The target is a VOC family protein from an Anaerolineae bacterium, and the sequence shown may be just one domain of it. The binder is a nanobody of 116 residues.

Target sequence: MALNMRIHRTNTILYCRNWSDTVAFYQHYFDFTVTYETDWFVEFRLSHDTYLSIANASHTTIESVEGQGITLSWQVADVHEARTQLQQEGLEVSKLQKKWGALLFYLHDPEGHRIELWQPLSA

Starting nanobody: EVQLVESGGGQVETGGSLRLSCQASGSYSDVLFFAWFRQRPGKEREFVATIRLTDGKATYGSSVKGRFTISRDNAKSTVYLQMNSLKPEDTAVYYCYAFTRTSRSWGQGTQVTVSS

In silico complex, binder last:
Amino acid sequence: MALNMRIHRTNTILYCRNWSDTVAFYQHYFDFTVTYETDWFVEFRLSHDTYLSIANASHTTIESVEGQGITLSWQVADVHEARTQLQQEGLEVSKLQKKWGALLFYLHDPEGHRIELWQPLSA
Amino acid sequence: EVQLVESGGGQVETGGSLRLSCQASGSYSDVLFFAWFRQRPGKEREFVATIRLTDGKATYGSSVKGRFTISRDNAKSTVYLQMNSLKPEDTAVYYCYAFTRTSRSWGQGTQVTVSS
């Protein structure tokens, strides 16, 4: 009998020292649907089966690493439009780059996590 | 730098309304968005609402959506929180918050107490 270990749903939990700032950032710039929330934990739906959660590190045994070592890599439909909108709303964003068959740019959340928004280059 | 001073807190009965004001001074034009947070007794600060200054786009926490309205008056450098249909669980210190490219600013808070 073969082992069946298919992943059906993902949730990335970010443990943040700057919890309030980080929640406000995601609420404001991305307006994700909130699917669960307490006074120290917020879960956002990114897509059908993918979620992002922001946890206040002061309520957990896991410390913030200030975003080191992680990139949140999210595919969007139109990186030009996304970059223009975020820049017009005053957010600091990188220049557009072509890497690994994709058009992409970077930004950072208030905790220091790098976000990569990308789309495939045309085939 | 932006300095924030809240006002308009007080005591109100369940079902009542209050309007909070947040007066901003300093580098108002550097603010990317304003928000309101609240801290209920024994809890951490939690998100209430945000507003974009240019077009007034607002986003709300799920516990206040439909009851609270954030607004702004750029000519007066003022952000408001209209709170309707208040419940005892809305009792909290309410904080105004400004997010800028280089800094985060908090007001000192204003107490809202909703009696049953």
């Amino acid at each position: 009998m073969a082992l069946n270990m298919r992943i059906h749903r993902t949730n990335t939990i970010l443990y943040c020292r700057n919890w309030s700032d980080t929640v406000a950032f995601y609420q404001h710039y991305f307006d994700f649907t909130v699917t669960y929330e307490t006074d120290w934990f917020v879960e956002f739906r990114l897509s059908h089966d993918t979620y992002l959660s922001i946890a206040n590190a002061s309520h957990t045994t896991i410390e913030s690493v200030e975003g080191q070592g992680i990139t949140l890599s999210w595919q969007v439909a139109d990186v030009h439009e996304a970059r223009t909108q975020l820049q017009q709303e005053g957010l600091e964003v990188s220049k557009l780059q072509k890497k690994w068959g994709a058009l992409l740019f970077y930004l950072h959340d208030p905790e220091g996590h790098r976000i990569e928004l990308w789309q495939p280059l045309s085939a | 730098e932006v300095q924030l001073v809240e006002s308009g807190g007080g005591q109100v009965e369940t079902g009542g309304s209050l309007r909070l004001s947040c007066q901003a001074s300093g580098s108002y034009s550097d603010v990317l968005f304003f928000a309101w947070f609240r801290q209920r007794p024994g809890k951490e600060r939690e998100f209430v609402a945000t507003i974009r200054l240019t077009d007034g786009k607002a986003t709300y926490g799920s516990s206040v959506k439909g009851r609270f309205t954030i607004s702004r008056d750029n000519a007066k450098s003022t952000v408001y929180l209209q709170m309707n249909s208040l419940k005892p669980e809305d009792t909290a210190v309410y904080y105004c918050y400004a997010f800028t490219r280089t800094s985060r600013s908090w007001g000192q808070g204003t107490q809202v107490t909703v009696s049953s």

The site centers on a helical stretch of the target that includes Ser20, Asp21, Ala24, Gln27, His28 and Tyr29. Around it lie Asp31, Glu37, Asp39, His59, Glu89, Gly90 and Pro110. Numbering is sequential along each chain and follows no antibody scheme. Every structure and outcome here is a computed prediction, not a laboratory measurement. Each round alters the running best, which at first is the starting nanobody.

What does changing the binder's threonine 50 to isoleucine, arginine 52 to serine and tyrosine 97 to phenylalanine do to its predicted affinity? It lowers it sharply. In the running best, Thr50 and Arg52 of CDR2 rest against the target's His28, Arg52 forms a salt bridge with its Glu89, and Tyr97 of CDR3 hydrogen bonds to its Asp21. The variant gives up two hydroxyls and a charge, and cannot be placed reliably on the target. No single substitution can be blamed.

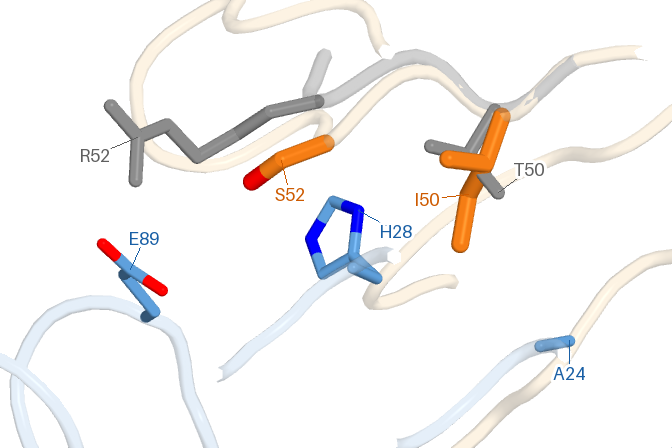
Arginine 52 to serine and threonine 50 to isoleucine are laid onto the earlier pose near the target's Ala24, His28 and Glu89, with old side chains gray, new ones orange and target residues blue. Throughout, dashed lines are the polar contacts of just the one model drawn; a bond that most other predictions lack is treated as absent in the text.

Is the binder expected to stick better with phenylalanine 33 changed to tryptophan, threonine 50 to proline and phenylalanine 99 to tyrosine? No, predicted binding is far worse. Phe33 of CDR1 lies against the target's Ala24, His28 and Tyr29, Thr50 touches His28, and Phe99 of CDR3 leans on Pro110. No dependable pose remains. A larger ring might crowd the helix and proline might distort the binder's backbone, but this round cannot separate the causes.

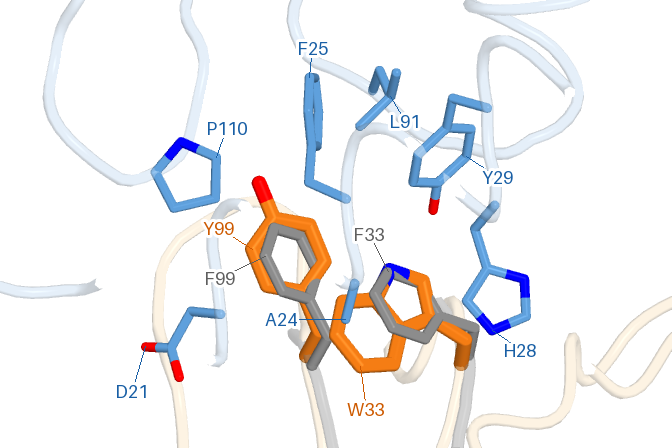
Phenylalanine 33 to tryptophan and phenylalanine 99 to tyrosine are shown with target residues including Ala24, His28, Tyr29 and Pro110.

Is the tyrosine 97 to histidine variant predicted to retain less affinity than the running best? Yes, much less. The binder's Tyr97 both packs against the target's Asp21 and hydrogen bonds to it, while the histidine variant has no clear placement. Histidine can donate a hydrogen bond too, but it is shorter, so reach may be what matters.

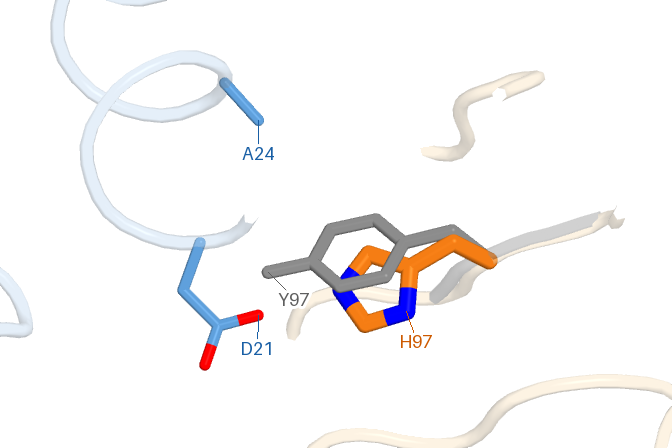
Tyrosine 97 to histidine is laid onto the earlier pose beside the target's Asp21 and Ala24.

Is the phenylalanine 99 to aspartate variant predicted to be the better binder? No, it is predicted far worse. The binder's Phe99 packs on the target's Pro110, a common pairing of an aromatic face with a proline ring. With aspartate the pose becomes uncertain, probably because a small charged group cannot supply that nonpolar surface and is unwelcome at an already acidic site.

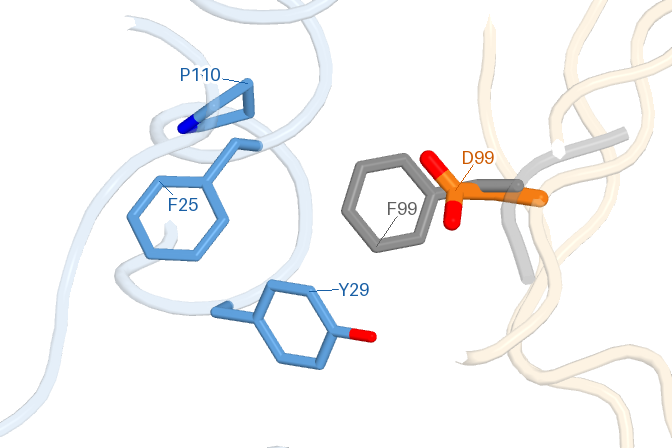
Phenylalanine 99 to aspartate is shown with the target's Phe25, Tyr29 and Pro110.

What does phenylalanine 33 to tryptophan do to predicted affinity on its own? It lowers it greatly. The binder's Phe33 fits against the target's Ala24, His28 and Tyr29, and no credible arrangement emerges with tryptophan. The likely reading is that this spot has no room for a second ring. This substitution could by itself account for the second round's result.

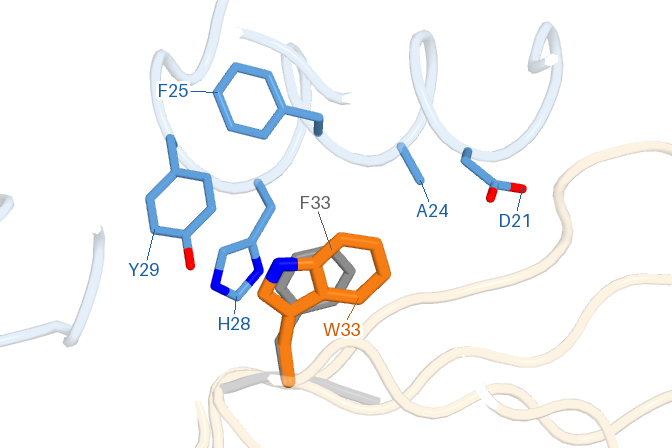
Phenylalanine 33 to tryptophan is shown with target residues including Ala24, His28 and Tyr29.

Does leucine 32 to phenylalanine make the binder stick better in the model? No, predicted binding is far worse. Leu32 of CDR1 sits against the target's Gly90, and the variant finds no settled position. Glycine has no side chain, so the binder is approaching the target's backbone, where a broad, rigid ring may fit less easily than leucine.

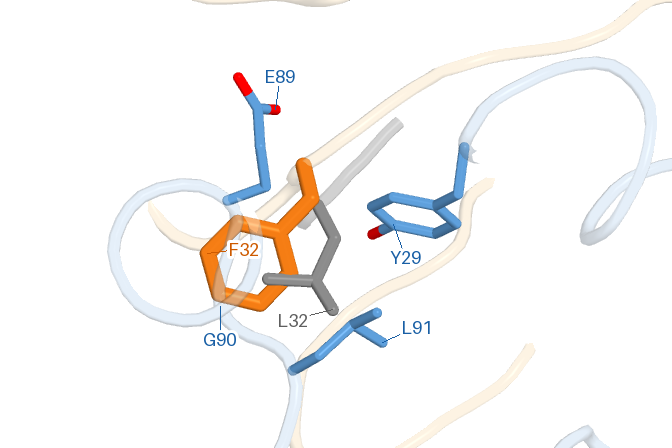
Leucine 32 to phenylalanine is shown with the target's Tyr29, Glu89, Gly90 and Leu91.

Is the arginine 52 to proline variant expected to retain less affinity than the running best? Yes, plainly less. The binder's Arg52 lies along the target's His28 and pairs with its Glu89. Proline offers neither the length nor the charge for this, which may explain why the complex can no longer be modelled with confidence.

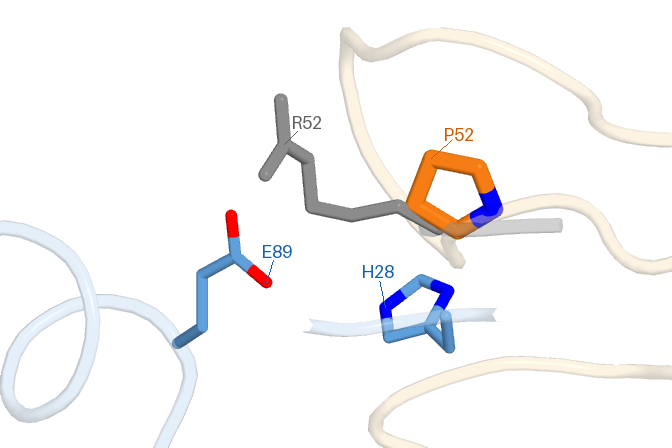
Arginine 52 to proline is shown with the target's His28 and Glu89.

Is the arginine 52 to phenylalanine variant predicted to be the better binder? No, it is predicted far worse. A ring could in principle stack on the target's His28, but it cannot replace arginine's salt bridge to Glu89, and no trustworthy pose appears. Bulk alone seems insufficient at this position.

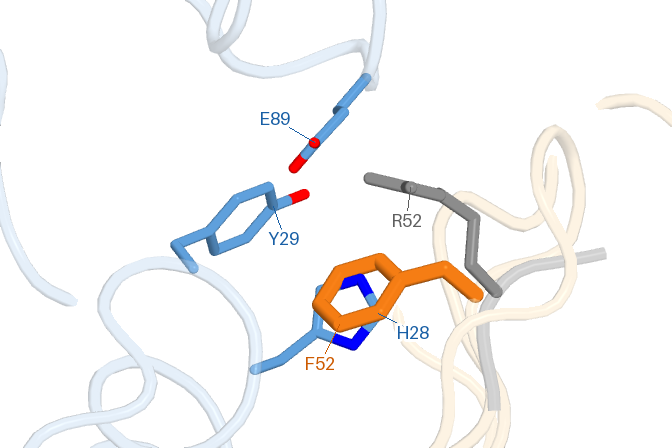
Arginine 52 to phenylalanine is laid onto the earlier pose near the target's His28, Tyr29 and Glu89.

What does arginine 101 to histidine do to predicted affinity? It lowers it steeply. Arg101 of CDR3 packs on the target's Gly90 and hydrogen bonds to its backbone, whereas the histidine variant's placement is unresolved. Histidine is shorter and mostly uncharged, so the position may need a long, flexible, positive side chain.

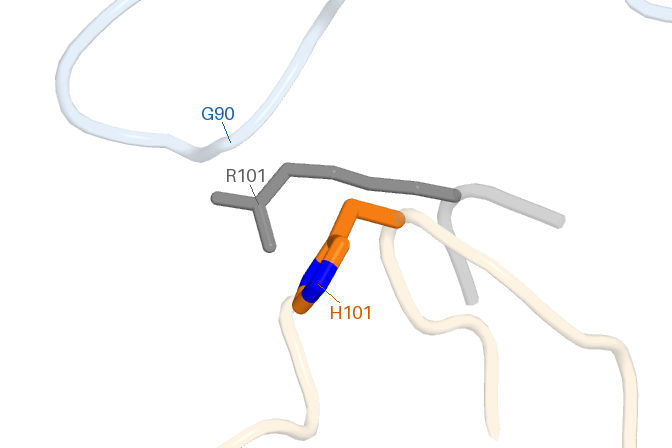
Arginine 101 to histidine is shown with the target's Gly90.

Is phenylalanine 99 to tyrosine, taken alone, expected to make the binder stick better? No, predicted binding stays roughly where it was. The binder's Tyr99 packs on the target's Pro110 just as phenylalanine does, and its hydroxyl gains no partner. Together with the aspartate result, this suggests that the ring is what counts. The running best keeps Phe99.

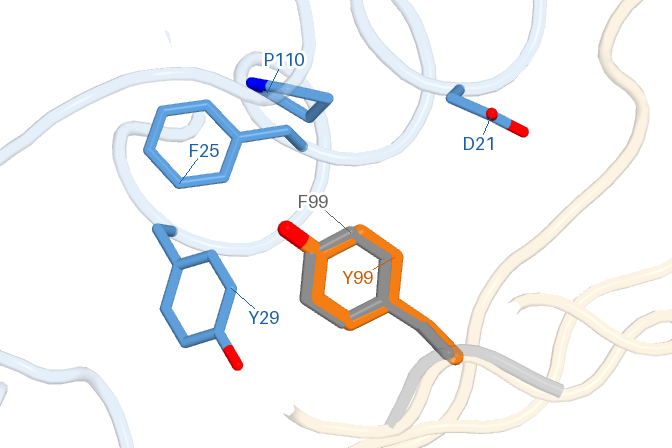
Phenylalanine 99 to tyrosine is shown with the target's Asp21, Phe25, Tyr29 and Pro110.

Is the threonine 59 to arginine variant predicted to retain less affinity than the running best? No, it is predicted to hold far more. Thr59 of CDR2 only grazes the target's Gln27 and Asp31. Arginine packs against Asp31, forms a salt bridge with it, and hydrogen bonds to the backbone of the target's Gln27 and Phe32. Its length and several hydrogen bond donors appear well suited to this cluster of oxygen atoms.

Elsewhere, the binder's Thr50 gains a hydrogen bond to the target's His28 and its Arg104 gains a salt bridge with Asp21, while its Arg101 stops packing on Gly90. This variant becomes the running best, so Arg59 is carried forward.

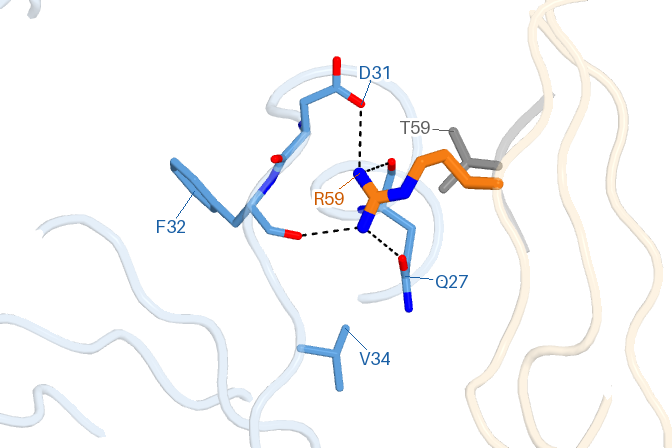
Threonine 59 to arginine is shown with the target's Gln27, Asp31, Phe32 and Val34.

Is the arginine 104 to isoleucine variant predicted to be the better binder? No, it is predicted far worse. In the running best, Arg104 of CDR3 packs against the target's Asp21 and pairs with its charge. Isoleucine leaves no convincing pose, plausibly because a short hydrocarbon side chain has nothing to offer a carboxylate.

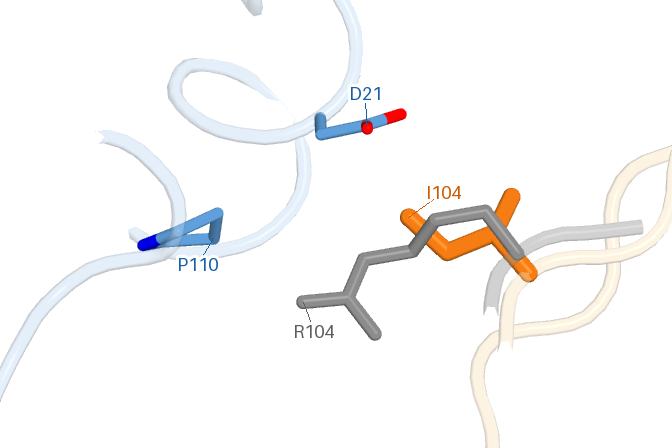
Arginine 104 to isoleucine is shown with the target's Asp21 and Pro110.

What does changing threonine 54 to serine, lysine 57 to tyrosine and arginine 101 to lysine do to predicted affinity? It raises it clearly. Neither Thr54 nor Lys57 of CDR2 has a steady contact with the target. Now Ser54 hydrogen bonds to the target's Glu89, and Tyr57 brushes its Asp31. The binder's Lys101 packs on Gly90 without arginine's backbone hydrogen bond, which suggests that bond is dispensable when length and charge are kept.

The binder's Arg52 also loses its salt bridge with Glu89. The gain belongs to the three substitutions as a group, and all three enter the running best.

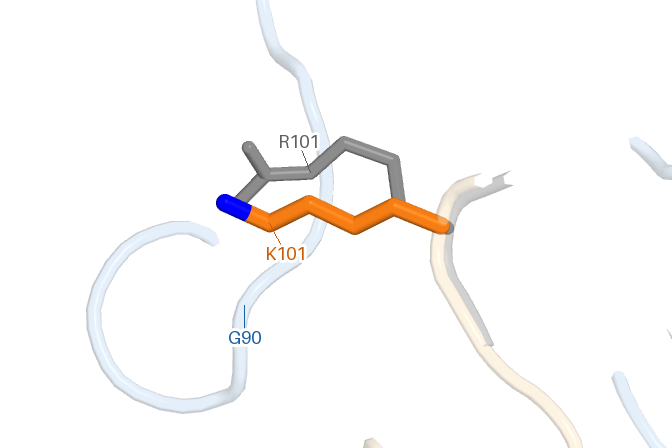
Arginine 101 to lysine is shown with the target's Gly90.

Is the binder expected to stick better with leucine 32 changed to lysine, arginine 52 to threonine and arginine 104 to asparagine? No, predicted binding is far worse. In the running best, Leu32 touches the target's Gly90, Arg52 its His28 and Glu89, and Arg104 its Asp21. The variant has no reliable pose. All three positions have already proved sensitive to other substitutions, so any of them could be responsible.

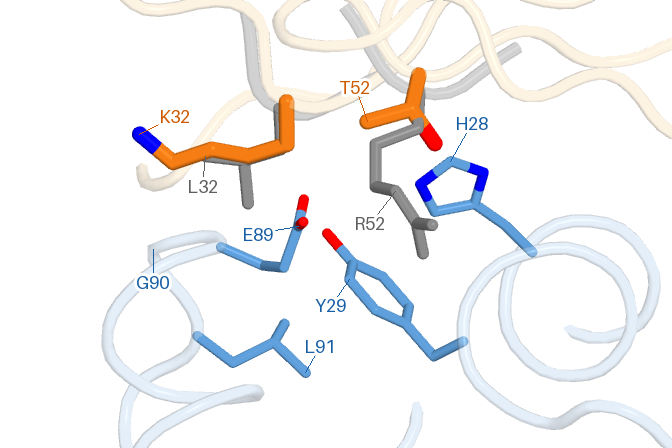
Leucine 32 to lysine and arginine 52 to threonine are shown with target residues including His28, Glu89 and Gly90.

Is the arginine 52 to histidine variant predicted to retain less affinity than the running best? Yes, far less. The binder's His52 still packs on the target's His28 and adds a hydrogen bond to its backbone, but it loses arginine's contact with Glu89. The binder's Lys101 also slips off Gly90. Since Arg52 has no salt bridge in this running best, losing one cannot be the explanation. Arginine's ability to span His28 and Glu89, with a positive charge near the glutamate, would better fit all the substitutions here.

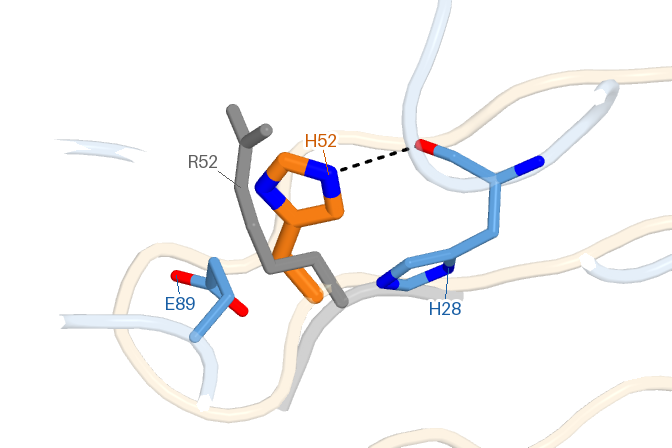
Arginine 52 to histidine is shown with the target's His28 and Glu89.

Is the variant with phenylalanine 33 to tyrosine, arginine 52 to serine and tyrosine 97 to histidine predicted to be the better binder? No, it is predicted far worse. The substitutions disturb Phe33's seat on the target's Ala24, His28 and Tyr29, Arg52's contacts with His28 and Glu89, and Tyr97's contacts with Asp21 and Ala24. The binder's position is left in doubt. His97 has already fared badly alone, so this says little about tyrosine at position 33.

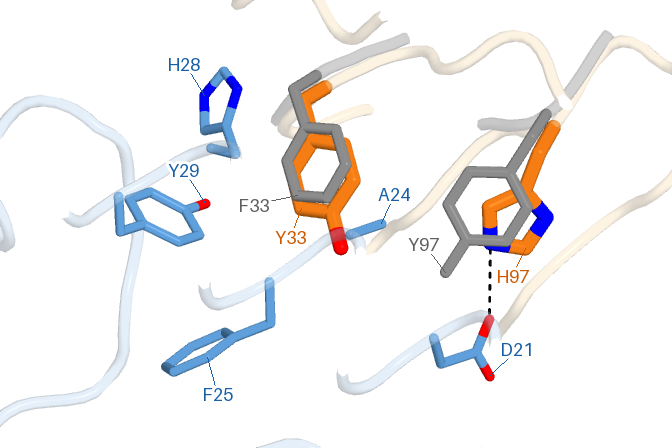
Phenylalanine 33 to tyrosine and tyrosine 97 to histidine are shown with target residues including Asp21, Ala24, His28 and Tyr29.

What does aspartate 55 to asparagine do to predicted affinity? It raises it clearly. Neither residue at this CDR2 position touches the target steadily, so the effect appears indirect. The binder's Arg52 regains its salt bridge with the target's Glu89 and hydrogen bonds to the backbone of His28. The binder's Arg59 gains a hydrogen bond to the target's Gln27 and loses one to the backbone of Phe30. Removing a negative charge may ease repulsion from the acidic site or free Arg52 to face the target. Asn55 joins the running best.

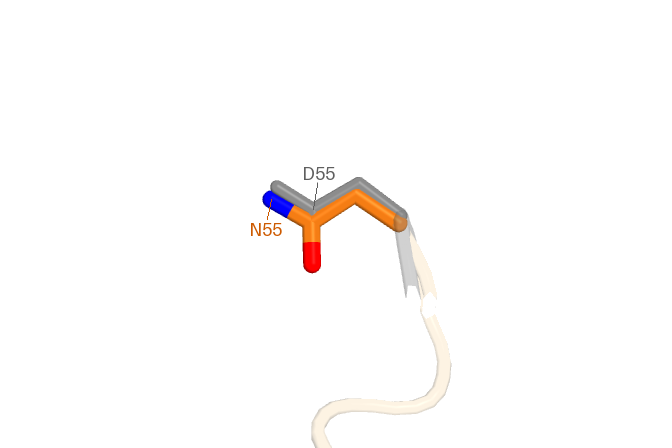
Aspartate 55 to asparagine is shown, with no target residue near enough to be drawn.

This last variant is the best design overall. It carries Ser54, Asn55, Tyr57, Arg59 and Lys101, and is predicted to bind far better than the starting nanobody, with a confidently modelled interface in which Tyr57 now hydrogen bonds to the target's Asp31.

Final nanobody: EVQLVESGGGQVETGGSLRLSCQASGSYSDVLFFAWFRQRPGKEREFVATIRLSNGYARYGSSVKGRFTISRDNAKSTVYLQMNSLKPEDTAVYYCYAFTKTSRSWGQGTQVTVSS

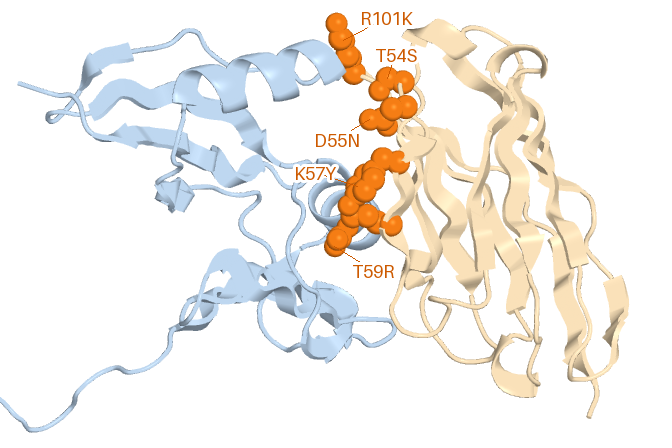
The whole final complex is shown with the target pale blue, the binder pale orange and the side chains that differ from the start as orange spheres.

The predictions favor a binder that fits closely against this target's helix and meets the surrounding acids with long, positive side chains. On the binder, that means Arg59 for the target's Asp31 and nearby backbone, Arg52 across His28 and Glu89, and Arg104 beside Tyr97 at Asp21. The nonpolar contacts favor Phe33 on the helix, Leu32 against Gly90, and phenylalanine or tyrosine at position 99 on Pro110. Position 101 accepts arginine or lysine, although Lys101, Ser54 and Tyr57 are supported only as a group. The binder's framework residues Phe37, Glu44, Phe47 and Trp106 also contact the target throughout the start and finish, but go untested.

The predictions argue against larger side chains at binder positions 32 and 33, histidine at 97 or 101, and replacing the arginines at 52 and 104. They also disfavor aspartate at 99, and even at 55, where it makes no steady contact with the target.